Mutations in a nanobody designed against a Thalassolituus Tsi6 family protein

The target was a Tsi6 family immunity protein from Thalassolituus, possibly a single domain of it.

Target sequence: MSDYNEKYDLLVSSAVAALEELKKFENQGSSYPWVESIKNQIEFIKTHAENRKNPVKELGNGKTFNYGIVSSRNLTSPDEEVLKDKLDDVTENLQNVWDD

Starting nanobody: QVQLVESGGGLVQAGGSLRLSCAASESISSHFAMGWFRQAPGPEREFVATIIWGSGETYYRNSVKGRFTISRDNAKNTVYLQMNNMKPEDTAVYYCAAGLVFSDRPSKRRGYWGQGTQVTVSS

Structure prediction before any mutation:
């Protein structure tokens, strides 16, 4: 397996883990718009990474991922740190794909 | 590699103002967030302010909202932090940071960091 495919596999895996953690915020009540915003961004990342396409490049000029800002605004309690950890993992793996 | 160089630090009296600059060595991707962390005496850097390069969307630590303003100049690859109504608690070394997608938690493994600039607010 090439290093290229490994980086995309890790990105997919971290995206899946983040999406699994996000379910806690959907199944405990109404889904808030900020939860849907993060979910849509991570699903976009997962889908393109599964197809071995760089999600940052696929997003294109004039659009940006802002799930880090959205999470910082909304995940303010200590028991929400697990989701922040999972989102940080996605960012790290996204950076690794970007550096290639 | 992106290299980040801060300037504009110094000594200011409480209630005063300073403007920090951070110049990047090359063009910044529209997908990057740039911003500032600070470290007072103690082990951890704390988030201050960030701007997403492409969209201009900003986010601030609550204790600086209304007093600090982050902005960017695309042509100069430079981010600015305008700090008004400064307080002794703002005393710290201020670090410029840049990376793909923002995080309010400092991490050595993500992004690029400047060398820091000292800001001191006297009573």
């Amino acid at each position: 397996m090439s290093d290229y495919n490994e980086k995309y596999d890790l990105l997919v895996s971290s995206a899946v883990a983040a999406l699994e953690e996000l379910k806690k915020f959907e199944n405990q009540g109404s889904s808030y718009p900020w939860v849907e915003s993060i979910k849509n961004q991570i699903e976009f990342i997962k889908t393109h990474a599964e197809n071995r396409k760089n999600p940052v490049k696929e997003l294109g000029n004039g659009k940006t991922f802002n799930y880090g800002i959205v999470s910082s605004r909304n995940l303010t309690s200590p028991d929400e740190e697990v989701l922040k950890d999972k989102l940080d993992d996605v960012t790290e793996n996204l950076q690794n794909v970007w550096d290639d | 590699q992106v290299q980040l160089v801060e300037s504009g630090g110094g000594l200011v009296q409480a209630g005063g103002s300073l403007r920090l600059s951070c110049a990047a060595s090359e063009s910044i991707s529209s997908h990057f967030a740039m911003g500032w962390f600070r470290q007072a005496p103690g082990p951890e850097r704390e988030f201050v302010a960030t701007i997403i390069w492409g969209s201009g969307e900003t986010y601030y630590r609550n204790s600086v909202k209304g007093r600090f303003t982050i902005s960017r100049d695309n042509a100069k690859n430079t981010v600015y932090l305008q700090m008004n109504n400064m307080k002794p608690e703002d005393t710290a070394v201020y670090y410029c940071a840049a990376g793909l997608v923002f995080s309010d938690r400092p991490s050595k493994r993500r992004g690029y960091w400047g060398q820091g600039t000292q800001v001191t607010v006297s009573s």

Both chains were numbered sequentially, with no antibody numbering scheme. The target site comprised a loop from Gly60 to Asn66, helical segments bearing Val56 and Tyr67 to Arg73, and an acidic helix from Glu81 to Gln95, followed by Trp98. In the starting nanobody, Leu100 and Val101 of CDR3 lay against this surface, while Arg105 and Arg109 paired with the acidic helix. All structures and binding outcomes were computational predictions, not measurements. Each trial mutated the nanobody and was compared with the best design so far.

Trial 1 combined Gly54Tyr in CDR2 with Leu100Tyr in CDR3 and was predicted to be severely damaging. Leu100 had nestled among target Val56, Leu94, Gln95 and Trp98, whereas tyrosine reached only Val56 and Trp98 and lost the backbone hydrogen bond to Gln95. The ring may have fitted poorly, although Tyr54, newly touching target Gly62, could also have contributed.

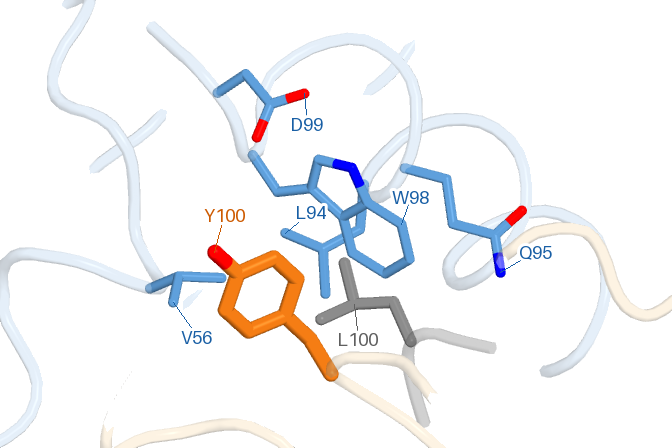
Leu100Tyr near target Val56, Leu94, Gln95 and Trp98, with the old side chain gray, the new one orange and target residues blue. In every panel, a dashed line is a polar contact in that particular model; a bond that most other predictions lack is treated as absent in the text.

In trial 2, the CDR3 mutations Ser103Ile and Arg105Leu were also predicted to be severely damaging. Arg105 had formed salt bridges with target Glu81, Asp85 and Asp88, but neither new residue held a steady contact. Presenting an uncharged, oily side chain to these carboxylates was a likely cause.

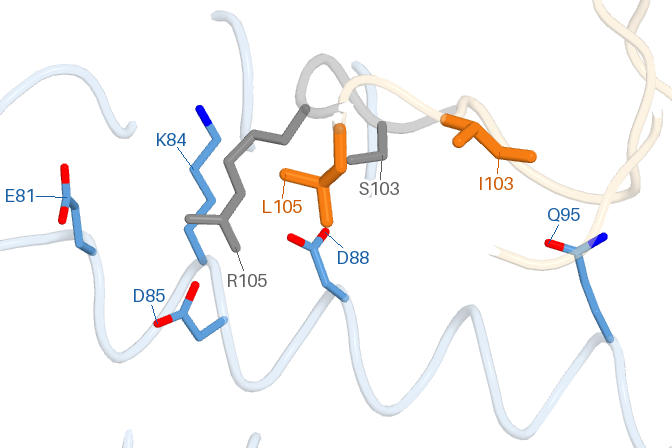
Arg105Leu and Ser103Ile near target Glu81, Lys84, Asp85 and Asp88.

Trial 3 introduced His31Asn in CDR1 with Ile52Asp and Gly54Ser in CDR2, a set predicted to be advantageous. Asn31 kept histidine's hydrogen bond to the target Lys63 backbone and added one to Gly60. Asp52 hydrogen-bonded to target Thr64, which isoleucine had merely rested against, and Ser54 grazed the same loop. Small polar groups plausibly suited its exposed backbone and hydroxyl. All three mutations were carried forward.

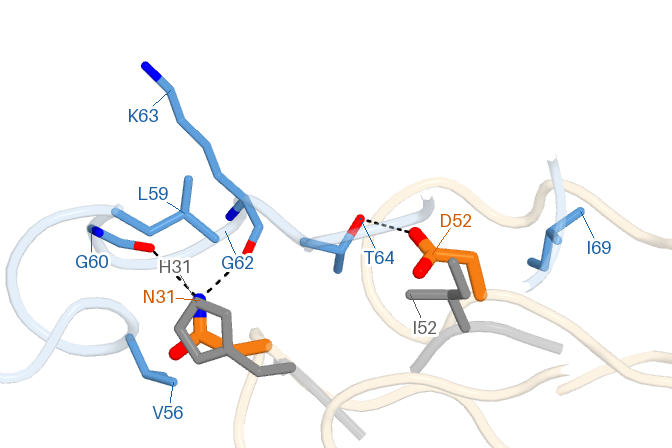
His31Asn and Ile52Asp near target Val56, Gly60, Lys63 and Thr64.

Asn31Ile and Phe102Ile, in trial 4, were predicted to be tolerated, without benefit. Ile31 lost asparagine's loop contacts, and Ile102 in CDR3 lost a backbone hydrogen bond to target Ile69. The contacts did not explain why these losses cost so little, and neither mutation was kept.

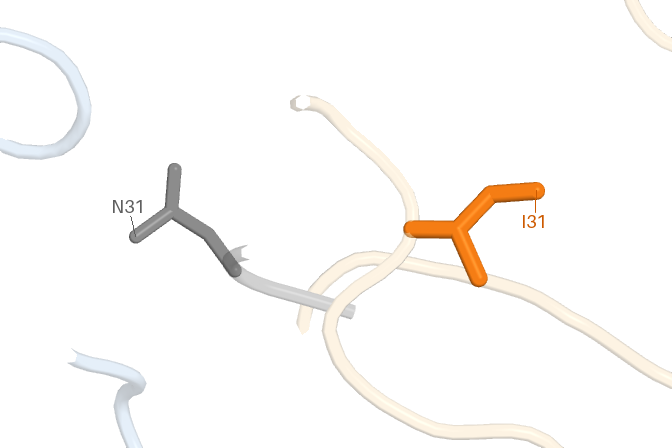
Asn31Ile, with the old nanobody laid onto the new pose and no target residue close enough to draw.

For trial 5, Phe32Leu in CDR1 and Thr50Arg in CDR2 were predicted to be severely damaging. Phe32 had rested on target Trp98, and Thr50 on Ile69. The variant could not be placed reliably, so a lost aromatic contact and a bulky charge beside Ile69 were only possible explanations.

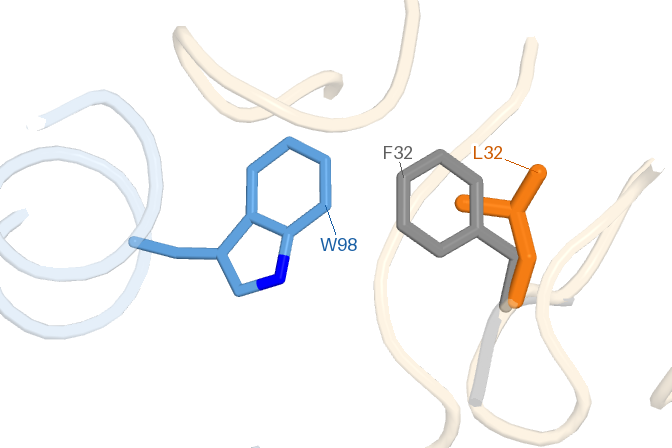
Phe32Leu beside target Trp98, overlaid on the earlier pose.

Trial 6 made Tyr59Glu in CDR2 and Val101His and Arg105Lys in CDR3, which together were predicted to be severely damaging. No dependable binding mode emerged. The mutations removed a ring from target Ser72 and Arg73, replaced a compact hydrophobic contact with Tyr67 and Thr91, and exchanged a guanidinium for an amine less able to bridge several carboxylates. Any of these could have mattered.

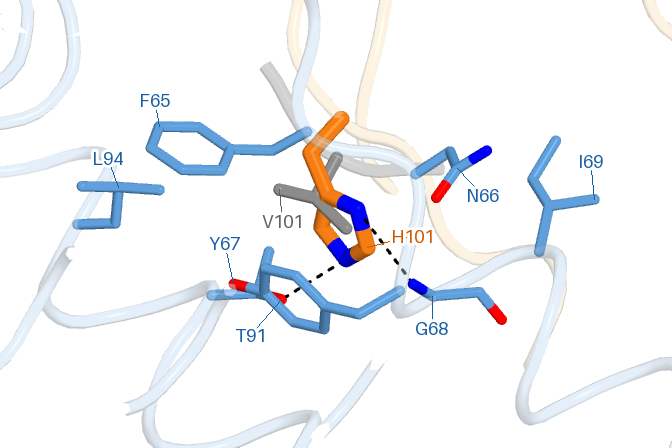
Val101His near target Phe65, Tyr67, Thr91 and Leu94.

The mutations of trial 7, Ser30Gly in CDR1, Tyr59Gln and Arg109Ser, were likewise predicted to be severely damaging, leaving the complex uncertain. The original residues had hydrogen-bonded to target Asn61 and Gly62, to Ser72, and to Asn96, respectively. Loss of the Tyr59 ring, shared with the preceding trial, was one candidate cause.

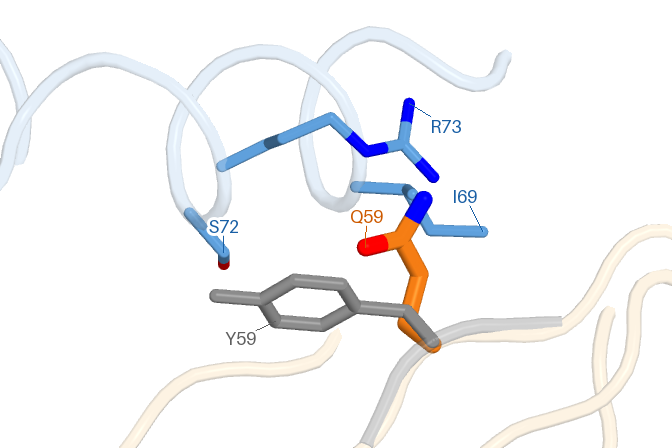
Tyr59Gln near target Ile69, Ser72 and Arg73, overlaid on the earlier pose.

Trial 8 paired Ser54Phe with Ser103Gly and was predicted to be severely damaging. Phe54 leaned on target Gly62, while Gly103 only brushed Gly68, where serine had sat snugly. Nanobody Ser30 also lost its hydrogen bond to target Asn61. Glycine may have loosened CDR3, but these modest changes did not account for so large an effect.

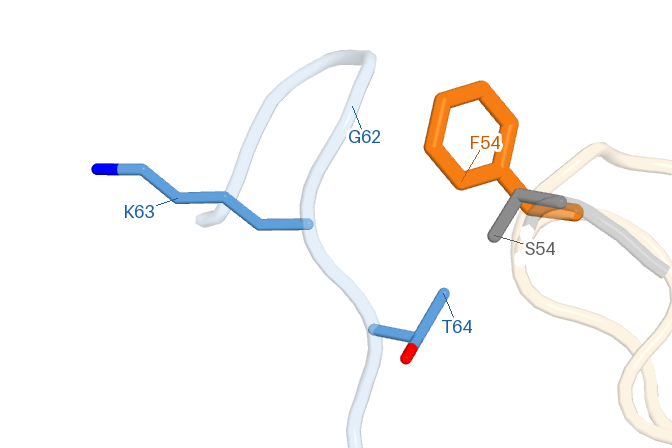
Ser54Phe near target Gly62, Lys63 and Thr64.

In trial 9, Ser29Pro in CDR1, Ser54Asp and Leu100Lys were predicted to be severely damaging, with no trustworthy placement on the target. Both serines had made only glancing contacts. Putting a charge into the largely hydrophobic patch around target Val56, Leu94 and Trp98 was therefore the readiest explanation, though an unproven one.

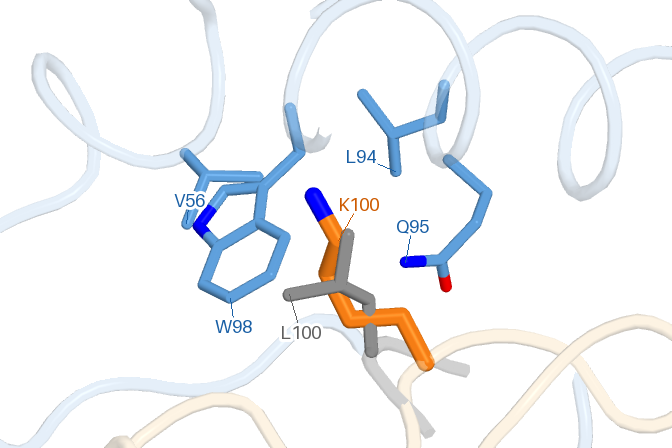
Leu100Lys near target Val56, Leu94, Gln95 and Trp98, overlaid on the earlier pose.

Ser54Asn and Ser103Pro, tested in trial 10, were predicted to be damaging. Asn54 gained a hydrogen bond to the target Asn61 backbone, and Pro103 moved from Gly68 to Thr64, Asn66 and Ile69. The nanobody shifted, perhaps because proline constrained CDR3, and its Asn31 lost contact with target Val56 and Gly60.

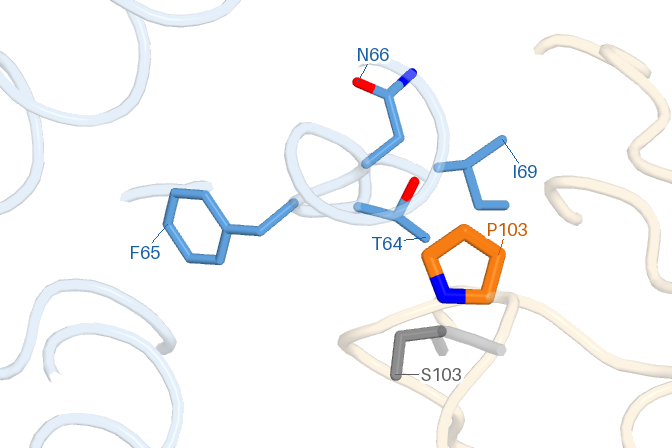
Ser103Pro near target Thr64, Asn66 and Ile69, with the old nanobody laid onto the new pose.

Trial 11 brought Phe102Leu and Arg110Trp into CDR3 and was predicted to be advantageous. Leu102 kept the backbone hydrogen bond to target Ile69, added one to Phe65, and settled against Asn66 and Ile69. Neither residue at position 110 made steady contact. The smaller leucine may have let CDR3 sit closer, although its effect was not isolated. Both mutations were carried forward.

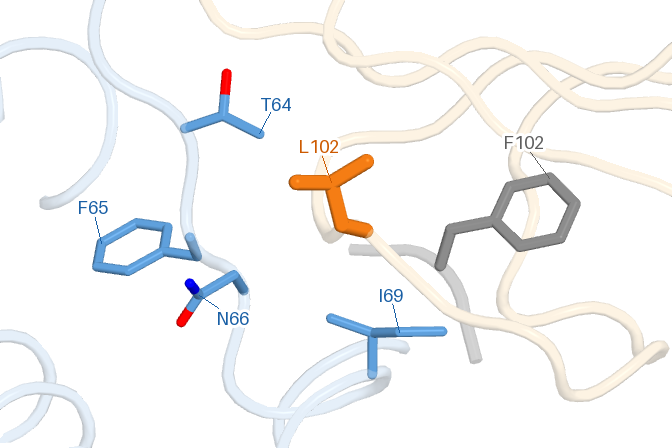
Phe102Leu near target Thr64, Phe65, Asn66 and Ile69.

In trial 12, Ser30Val and Ser54Arg were predicted to be tolerated. Val30 traded a hydrogen bond to target Gly62 for hydrophobic contact with Val56 and Trp98, while Arg54 moved from Gly62 to Asn61. Gains and losses apparently balanced, and position 54 evidently had room for a long side chain. The pair was not kept.

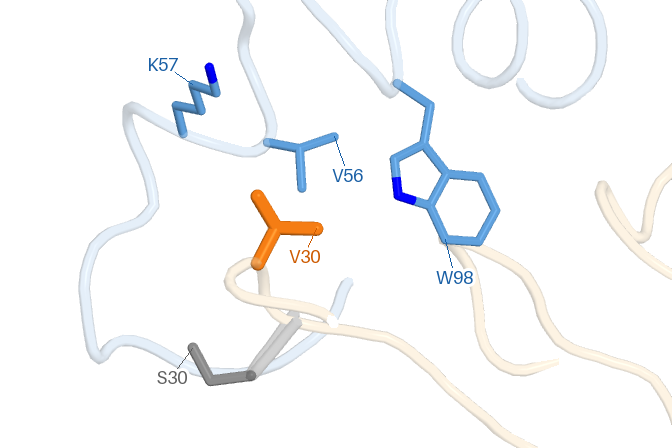
Ser30Val near target Val56, Lys57 and Trp98, with the old nanobody laid onto the new pose.

Trial 13 combined Asp52Ser with Arg109Glu and was predicted to be neutral. Ser52 preserved the hydrogen bond to target Thr64, suggesting that no charge was needed there. Glu109 gave up a salt bridge to target Asp89 and approached the like-charged Asp88, while nanobody Arg105 lost its links to Glu81 and Asp85. These salt bridges thus seemed dispensable in this variant, which was not adopted.

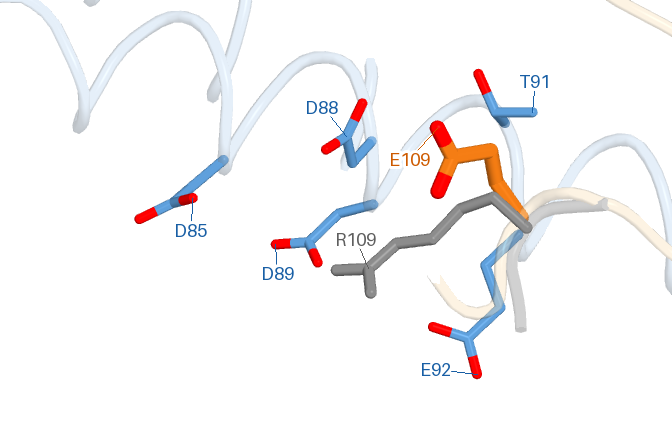
Arg109Glu near target Asp85, Asp88, Asp89 and Glu92.

Leu102Tyr and Gly111Gln, both in CDR3, made up trial 14 and were predicted to be severely damaging. Tyr102 retained leucine's contacts and also reached target Thr64, which lost its hydrogen bond to nanobody Asp52. Gln111 only skimmed target Gln95 and Trp98. The ring may have crowded Thr64, or CDR3 may have needed glycine's flexibility.

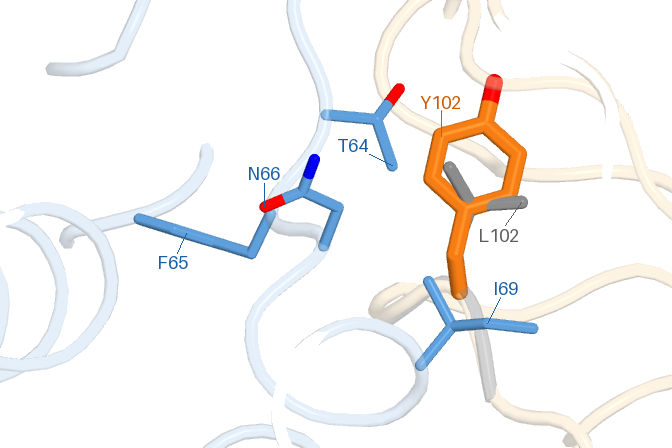
Leu102Tyr near target Thr64, Phe65, Asn66 and Ile69.

Trial 15 introduced Ser107Lys and Arg109Ala in CDR3, a pair predicted to be advantageous. Position 107 made no steady contact before or after, and Ala109 surrendered arginine's salt bridge and hydrogen bond to the acidic helix. However, nanobody Leu100 regained its backbone hydrogen bond to target Gln95, Val101 reached Asn66, and Lys108 met Asp88. Alanine may have let CDR3 settle while Lys107 preserved the net charge. Both were carried forward.

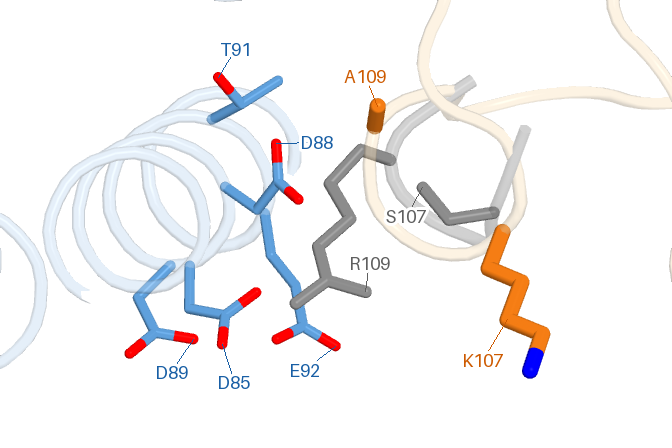
Arg109Ala and Ser107Lys, shown with target Asp88, Asp89, Thr91 and Glu92.

In trial 16, Ile28Arg in CDR1 and Ser103Glu were predicted to be damaging. Arg28 lost a faint contact with target Trp98. Glu103 stayed on target Gly68 but brought its negative charge near Asp88, and nanobody Arg105 lost its salt bridge to Glu81. Repulsion from the acidic helix was a plausible contributor.

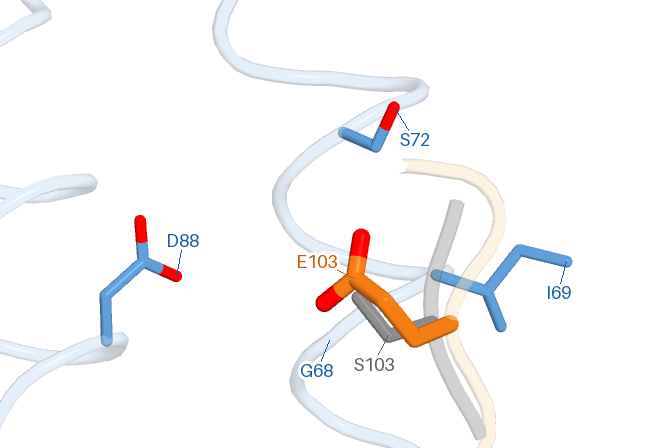
Ser103Glu near target Gly68, Ile69, Ser72 and Asp88.

Tyr59Met and Leu100Thr, in trial 17, were predicted to be damaging. Met59 still touched target Ile69, and Thr100 kept leucine's neighbors but lost the backbone hydrogen bond to Gln95. The shorter, more polar threonine probably filled the patch less well, although removing the Tyr59 ring may also have counted.

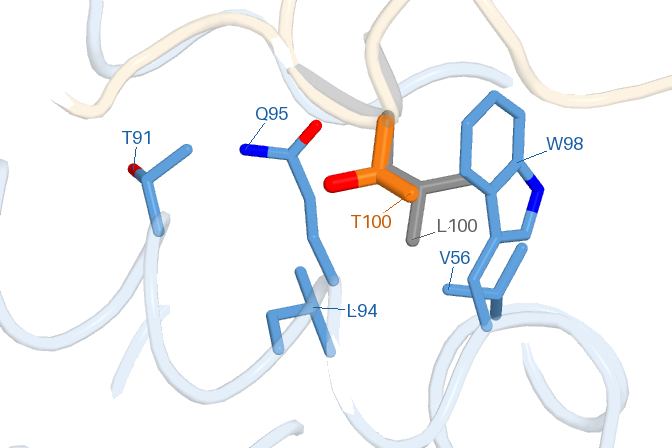
Leu100Thr near target Val56, Leu94, Gln95 and Trp98.

The best design overall came from trial 15 and carried His31Asn, Ile52Asp, Gly54Ser, Phe102Leu, Ser107Lys, Arg109Ala and Arg110Trp. It was predicted to bind far better than the starting nanobody, with a confidently modeled interface.

Final nanobody: QVQLVESGGGLVQAGGSLRLSCAASESISSNFAMGWFRQAPGPEREFVATIDWSSGETYYRNSVKGRFTISRDNAKNTVYLQMNNMKPEDTAVYYCAAGLVLSDRPKKAWGYWGQGTQVTVSS

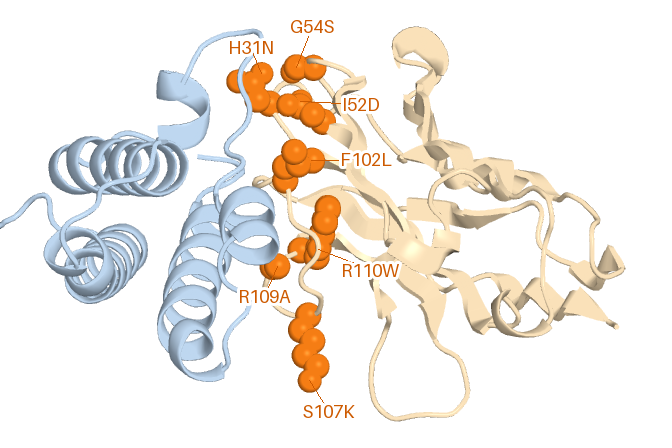
The final complex, with the target pale blue, the nanobody pale orange and side chains differing from the start as orange spheres.

Although no mutation was tested alone, the predictions favored an interface carried by CDR3. They favored Leu100 in the target's Val56, Leu94 and Trp98 patch, compact Val101 against Tyr67 and Thr91, and Leu102 with its backbone bonded to Phe65 and Ile69. Small, polar Ser103 and Asp104 lay beside target Gly68 and Ser72, and Arg105 and Lys108 complemented the acidic helix, while position 109 needed no charge. Elsewhere, the preferred design offered short hydrogen-bonding residues at positions 31 and 52 to the target loop and kept Tyr59 against Ile69. The changes to avoid, each seen only in variants predicted to be worse, were aromatic, charged or polar residues at position 100, aromatic residues at 54, tyrosine at 102, and the tested replacements of nanobody Tyr59, Ser103 and Arg105.